The target is a DNA-binding transcriptional regulator of the ArsR family.

Target sequence: MVVEDEPADRLFHALADATRRDILRRSVDGELSVSRLAELYPMSFAAVQKHVAVLERAGLVSKTRQGREQLVRTRPDAVRRARQALDHLESLWHGRVDRMADLLAEPEGPRTREAPERKGTDR

Starting binder sequence: SSETRRRAARRLRSNFRSFQELLKTEDDEDERALLVLGWNSLLRFLERNPDDEEAVEEALSKMARLASQ

Folding the sequences together gives this model.
């Protein structure tokens, strides 16, 4: 099963693209429409719409209709929410690394049947 | 083997220490986020594949590369 709907996965996907990060920076004030954003990049309007949709799905921007245009605004809490999610991941690492290192260093009961007998250091 | 596994454990701890030092010095929020998510993804992959020697070697190598940026 593919786990693509986890909030952290959506956030990572959204932030992994330099264009999307630039859109977030430019959209803080909420004064640019999708059309105006598309004028700033060497790609089609549809491609920019897709980038904005990825950001919106990740909860990093909202769109507000003004006349015939949709203005893109970086959500006021987007940076805080991203930072909190990343801090949470970091807070778990010491324990996870220690546990994983201990697991790697110890032979597993039934699962050590192949590793010690293979051509590794035992040969 | 036991020695290979103990060496892998030492590499994991060393990679993590190097990665923490790198992370302390990264001031660009976008780069920092990519580093955090990249490390977390590799650690999760390792946790899911602890007995697969090829997977462990691949994960440790990628962690080392990530920590040396």
């Amino acid at each position: 099963m593919v786990v693509e709907d986890e909030p952290a996965d959506r956030l990572f996907h959204a932030l992994a693209d330099a264009t999307r990060r630039d859109i977030l920076r430019r959209s803080v004030d909420g004064e640019l429409s999708v059309s105006r954003l598309a004028e700033l990049y060497p790609m089609s309007f549809a491609a920019v719409q897709k980038h904005v949709a990825v950001l919106e799905r990740a909860g990093l921007v909202s769109k507000t209709r003004q006349g015939r245009e949709q203005l893109v605004r970086t959500r006021p809490d987007a940076v805080r929410r991203a930072r909190q999610a990343l801090d949470h991941l970091e807070s778990l690492w010491h324990g996870r690394v220690d546990r994983m290192a201990d697991l790697l260093a110890e032979p597993e009961g039934p699962r050590t049947r192949e590793a010690p007998e293979r051509k590794g250091t035992d040969r | 083997s036991s020695e290979t596994r103990r060496r892998a454990a030492r590499r994991l701890r060393s990679n993590f220490r190097s990665f923490q030092e790198l992370l302390k010095t990264e001031d660009d929020e976008d780069e920092r986020a990519l580093l955090v998510l990249g490390w977390n993804s590799l650690l999760r992959f390792l946790e899911r594949n602890p007995d697969d020697e090829e997977a462990v070697e691949e994960a440790l190598s990628k962690m080392a590369r990530l920590a040396s940026q």

All structures here are modeled, and every effect on binding is a prediction drawn from them, not a measurement.

With the starting design as the reference, what does V36A+N40D+L42A do? Binder Val36 rests against target Leu86, Glu90 and Trp93. Binder Asn40 touches target Leu89 and hydrogen-bonds to Trp93 and Arg96, while binder Leu42 has no consistent contact.

Prediction: Binding is essentially unchanged, and the reference stays. Ala36 keeps only target Trp93, Asp40 trades the hydrogen bond to target Arg96 for a salt bridge, and Ala42 still has no partner. The new charge pair may offset the lost packing.

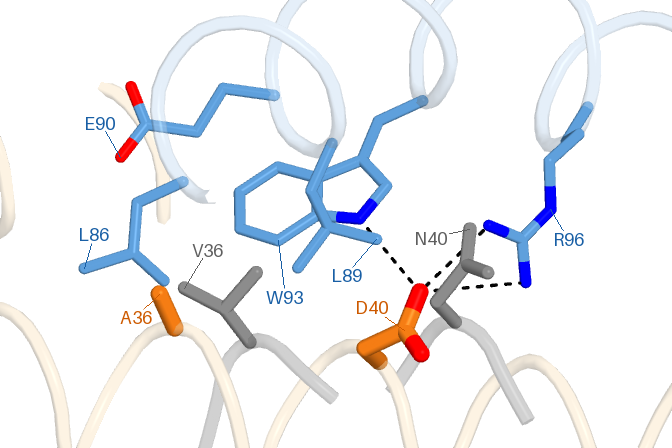
N40D and V36A beside target Leu86, Trp93 and Arg96, with old side chains gray, new ones orange and target residues blue. In every panel, a dashed line is a polar contact in that particular model; the description keeps to bonds found in a majority of the models.

Binder Arg44, in helix 2, lies close to another positive charge, target Arg96. What happens when R44D reverses its charge?

Prediction: The mutation is predicted to impair binding and is dropped. Asp44 does form a salt bridge with target Arg96, but the binder shifts. Its Asn40 loses target Leu89 and Arg96, and its Arg32 loses a salt bridge to target Glu90. One attractive pair apparently fails to pay for the rearrangement.

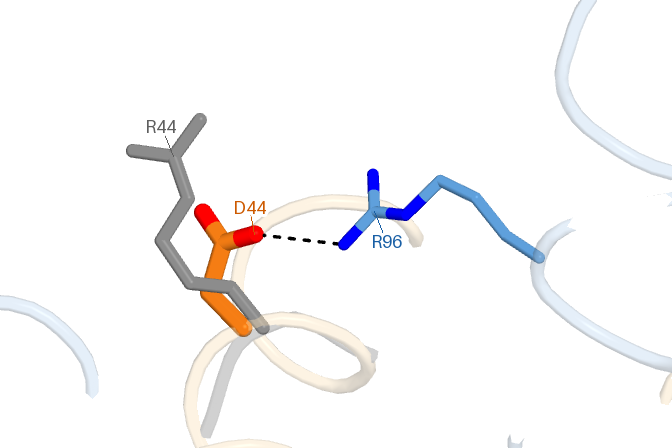
R44D beside target Arg96.

How does F16L+V36F+E53Y fare? Binder Phe16, in helix 1, lies against target Trp93, His94 and Val97. Binder Val36 meets the same tryptophan, and binder Glu53, in helix 3, has no regular partner.

Prediction: The result is a large predicted loss, so the reference stands. The variant cannot be placed reliably on the target, leaving no contacts to interpret. Resizing two side chains around target Trp93 may spoil the fit, but no single mutation can be blamed.

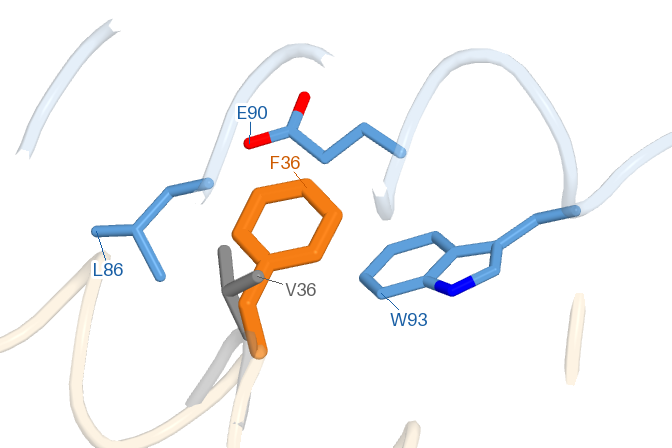
V36F overlaid on the reference pose, with target Leu86, Glu90 and Trp93.

Early in helix 1, binder Arg5 touches target Leu104 and hydrogen-bonds to the backbone of Leu103, Leu104 and Glu106. What follows from R5Q?

Prediction: Predicted binding is about the same, and Arg5 stays. Gln5 keeps the backbone bond to target Glu106 and leans on Pro107. Backbone hydrogen bonds need no charged partner, which may be why a neutral amide can stand in.

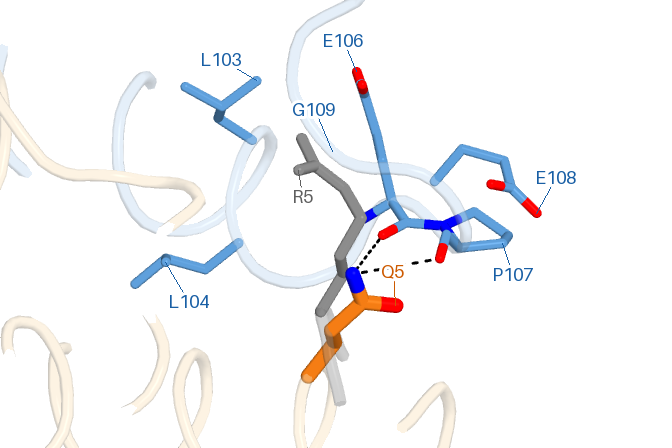
R5Q beside target Leu103, Leu104, Glu106 and Pro107.

Farther along that helix, binder Arg13 contacts target Ala101 and forms a salt bridge with Asp102. What is the effect of R13V?

Prediction: This mutation is computed to be unfavorable and is not kept. Val13 only grazes target Ala101, the salt bridge disappears and the binder moves. New hydrophobic contacts elsewhere seem not to replace the reach and charge of arginine.

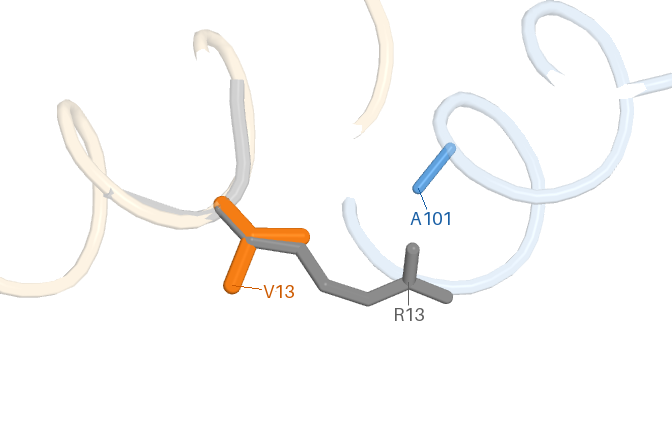
R13V beside target Ala101.

What about G38A+W39F+R48E, all in helix 2? Binder Trp39 sits against target Trp93, whereas binder Gly38 and Arg48 make no lasting contact.

Prediction: Predicted binding is greatly improved, and this variant becomes the reference. Ala38 nestles against target Phe12 and Leu15, Phe39 keeps target Trp93, and Glu48 just brushes target Ala8. The binder repositions, giving up the bridge from its Arg32 to target Glu90 while its Asp30 reaches target Arg25 and its Glu31 pairs with target Arg21. Alanine favors a helix more than glycine does and adds a methyl group, and the smaller ring at 39 may let the helix settle, though this trial cannot divide the credit.

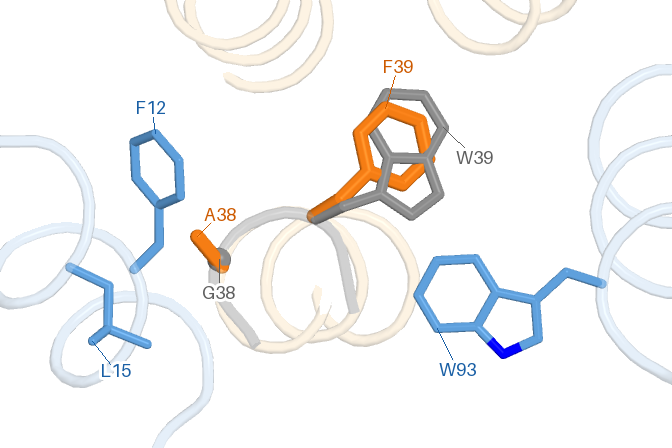
W39F and G38A beside target Phe12, Leu15 and Trp93.

Binder Glu31 now lies against target Arg21 and Arg25, forming salt bridges with both. How does E31A compare?

Prediction: It ranks far worse, so Glu31 is retained. Ala31 still touches target Arg25 but cannot pair with either charge. Binder Asp28 picks up a bridge to Arg25 without rescuing the design, suggesting that the acid needs to sit where it can reach both arginines.

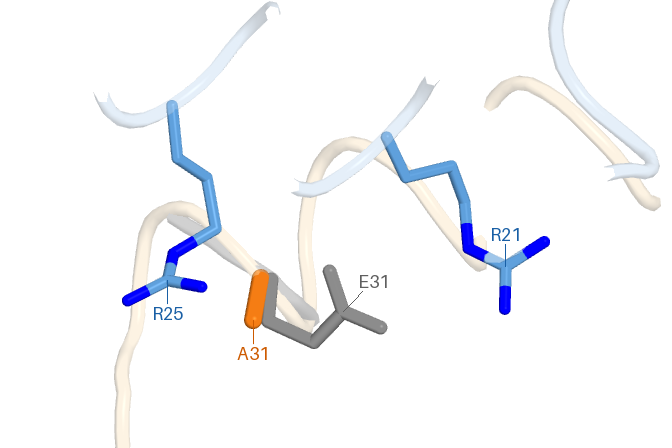
E31A beside target Arg21 and Arg25.

In the current pose, binder Leu42 contacts target Phe12. What does shortening it with L42V do?

Prediction: There is no clear predicted gain or loss, and Leu42 remains. Val42 still reaches target Phe12. Nearby binder residues 41, 44 and 45 lose some packing, while binder Lys62 gains a salt bridge to target Asp9. Either aliphatic side chain seems adequate against this ring.

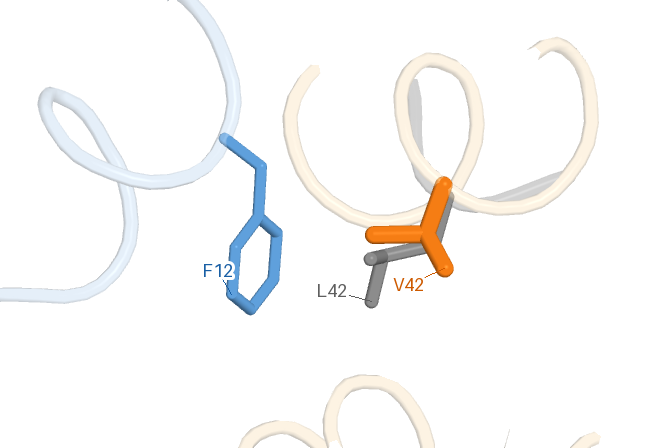
L42V beside target Phe12.

What comes of L42A+L46D+Q69T? Binder Leu42 touches target Phe12, and binder Leu46 touches target Met100. The binder's last residue, Gln69, hydrogen-bonds to target Arg21 and the backbone of Ala16.

Prediction: The combination is predicted to impair binding severely and is discarded. Ala42 keeps target Phe12, but Asp46 scarcely reaches target Arg96 and Met100, and Thr69 loses the hydrogen bonds. A carboxylate is a poor partner for methionine and threonine is shorter than glutamine, so both mutations plausibly contribute.

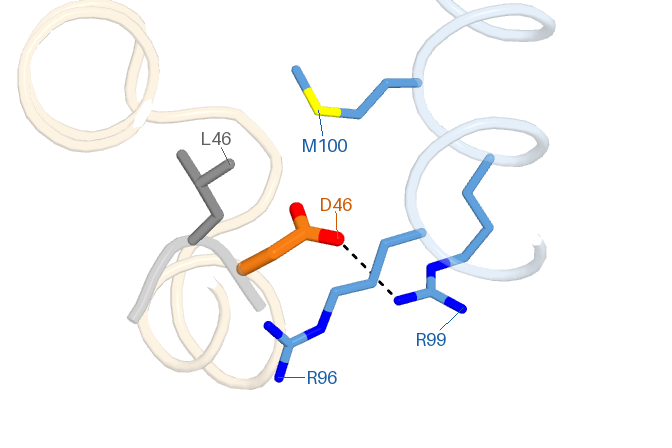
L46D beside target Arg96, Arg99 and Met100.

Binder Ser41, in helix 2, faces target Leu11 and Phe12. What happens when S41A removes its hydroxyl?

Prediction: The mutation is predicted to improve binding and joins the reference. Ala41 touches the same target residues, and binder Leu37 loses target Leu11, so the contacts alone do not explain the gain. Alanine probably suits this nonpolar patch because it avoids burying a hydroxyl, and it may also steady the helix.

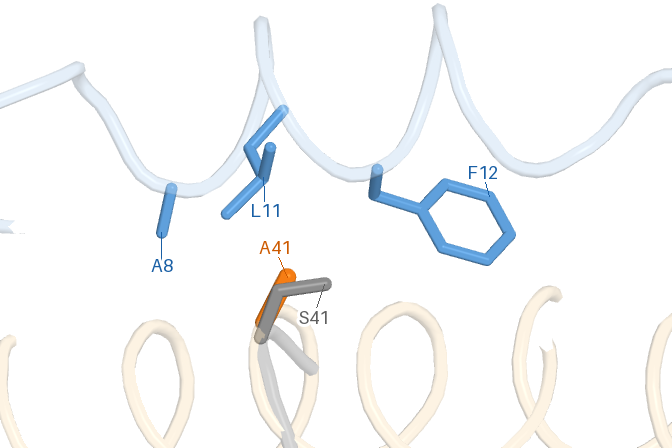
S41A beside target Ala8, Leu11 and Phe12.

How does A33V+L42V+K62L rank? Binder Ala33 sits against target Ala82 and Leu86, while binder Leu42 and Lys62, the latter in helix 3, both meet target Phe12.

Prediction: It ranks far worse than the reference and is set aside. Val33 contacts target Val79, Ala82 and Arg83 but no longer Leu86. Val42 and Leu62 keep target Phe12, although binder Ala38 loses it. Since L42V alone is neutral in the previous reference, suspicion falls on the branched side chain at 33 or the loss of lysine at 62.

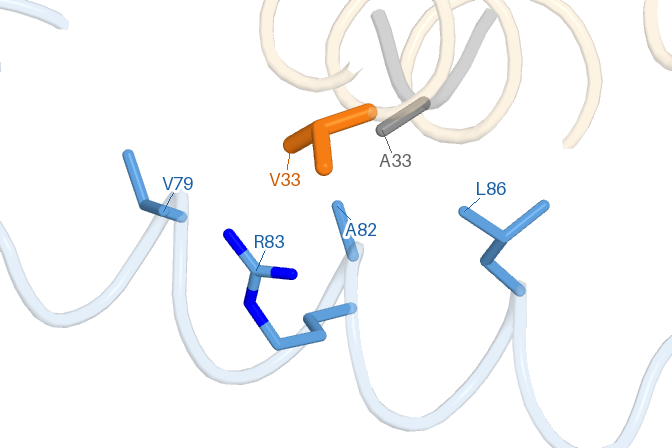
A33V beside target Val79, Ala82, Arg83 and Leu86.

Binder Phe16 now touches target Leu89, Trp93 and Val97, binder Phe45 touches target Asp9, and binder Gln69 bonds to target Ala16 and Arg21. What does F16Y+F45M+Q69K bring?

Prediction: Predicted binding is sharply reduced, and the reference holds. Tyr16 leaves target Leu89 for His94, hydrogen-bonding to its backbone, while Met45 and Lys69 find no stable partners. The binder shifts, and its Glu31 loses the bridge to target Arg21. These losses probably outweigh the new bond, though their causes cannot be separated.

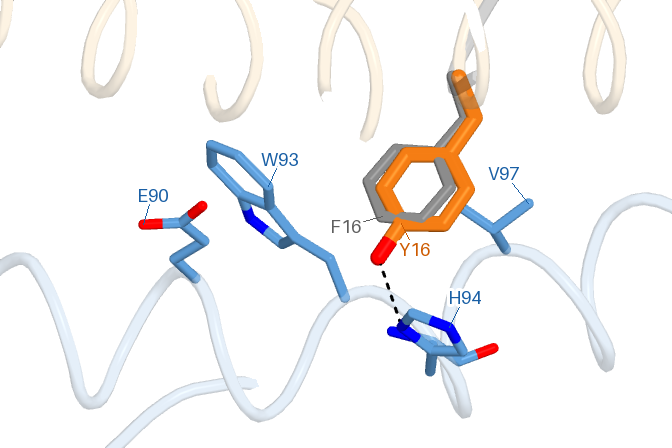
F16Y beside target Glu90, Trp93, His94 and Val97.

What is the effect of D28V+A33M+F39Y? Binder Asp28, in a loop, skims target Arg25. Binder Ala33 rests on target Ala82 and Leu86, and binder Phe39 on target Trp93.

Prediction: This set is computed to be strongly unfavorable and is not adopted. No dependable pose emerges, so contacts offer no explanation. Methionine may be too long for the space at 33, but the lost acid or the added hydroxyl could also matter.

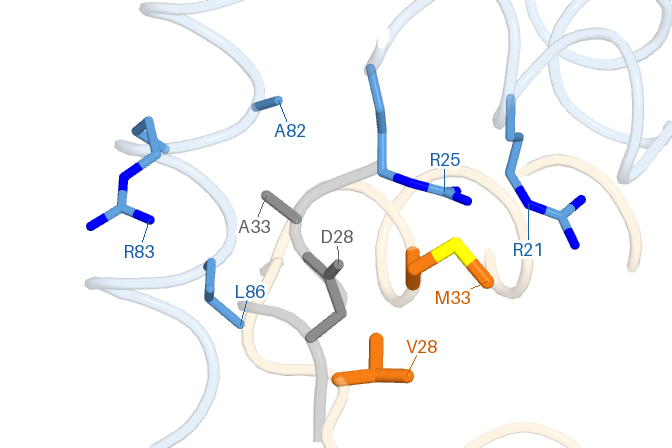
A33M and D28V overlaid on the reference pose, with target Arg25, Ala82 and Leu86.

And F16Y+D30H+A33I? Binder Asp30 touches target Arg25 and forms a salt bridge with Arg83. Binder Phe16 lies on target Leu89, Trp93 and Val97, and binder Ala33 on target Ala82 and Leu86.

Prediction: A large predicted loss leaves the reference in place. Tyr16 again exchanges target Leu89 for His94, His30 makes only glancing contact with target Arg21, and Ile33 keeps just target Leu86. The binder moves, breaking the bridge from its Glu31 to target Arg21. Weaker charge pairing is a likely cause, but neither tyrosine at 16 nor bulk at 33 is tested alone here.

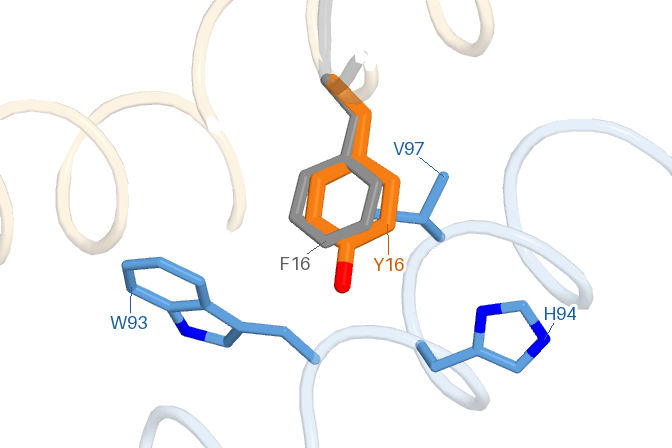
F16Y beside target Trp93, His94 and Val97.

Binder Phe39 contacts target Trp93. What happens when F39W restores the starting residue?

Prediction: Predicted binding is reduced, so Phe39 stays. Trp39 also meets target Trp93, and binder Phe19 regains that ring, but binder Phe16 loses target Leu89. The larger indole may disturb the neighboring packing. This single reversal suggests that W39F contributes to the earlier gain from G38A+W39F+R48E.

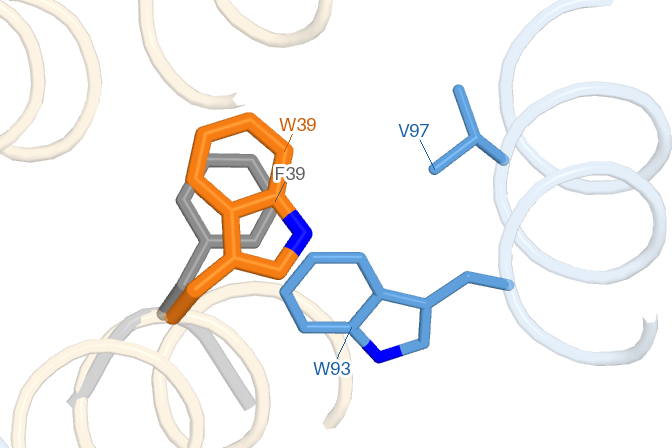
F39W beside target Trp93 and Val97.

Binder Ala38 lies against target Phe12 and Leu15. How does A38W do on this hydrophobic patch?

Prediction: The variant ranks far worse, and Ala38 is kept. Trp38 touches target Phe12, Leu15 and Ala16 and hydrogen-bonds to the Phe12 backbone. However, binder Ala33 loses target Leu86, binder Val36 loses target Ala85, and binder Phe16 loses target Leu89. The bulky ring seems to win local contacts at the expense of the wider fit.

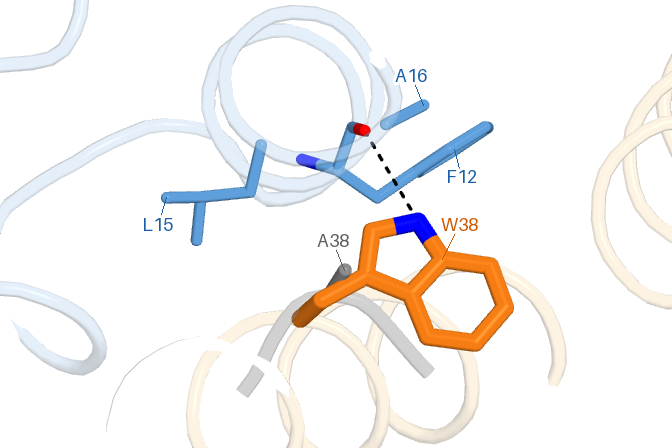
A38W beside target Phe12, Leu15 and Ala16.

The best design overall carries G38A+W39F+S41A+R48E and is predicted to bind far better than the starting design.

Final binder sequence: SSETRRRAARRLRSNFRSFQELLKTEDDEDERALLVLAFNALLRFLEENPDDEEAVEEALSKMARLASQ

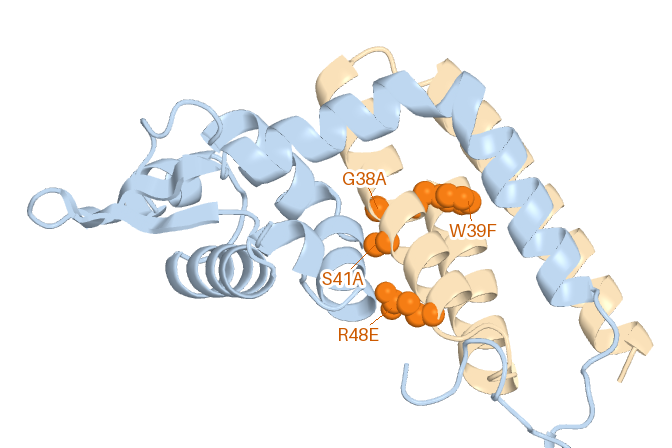
The final complex, with the target pale blue, the binder pale orange and side chains that differ from the start as orange spheres.

The predictions favor a binder whose helix 2 lies close against the target. Small nonpolar side chains at binder positions 38 and 41 suit target Leu11, Phe12 and Leu15, while binder position 42 accepts leucine or valine. Against target Trp93, phenylalanine is preferred to tryptophan at binder position 39. The best design also keeps its Phe16 on that ring, its Ala33 on target Ala82 and Leu86, and its Leu46 on target Met100, though the evidence for these comes only from combined mutations.

Around this hydrophobic core, the predictions favor an acid at binder position 31 for target Arg21 and Arg25, and arginine at binder position 13 for target Asp98 and Asp102. Binder Asp30 and Gln69 add polar contacts that may help, and binder position 5 can reach the target backbone with arginine or glutamine. The predictions argue against removing the charges at 13 and 31, placing aspartate at 44, and adding bulk at 38, 39 or probably 33. A new salt bridge or hydrogen bond can still come with a predicted loss when the rest of the interface is displaced.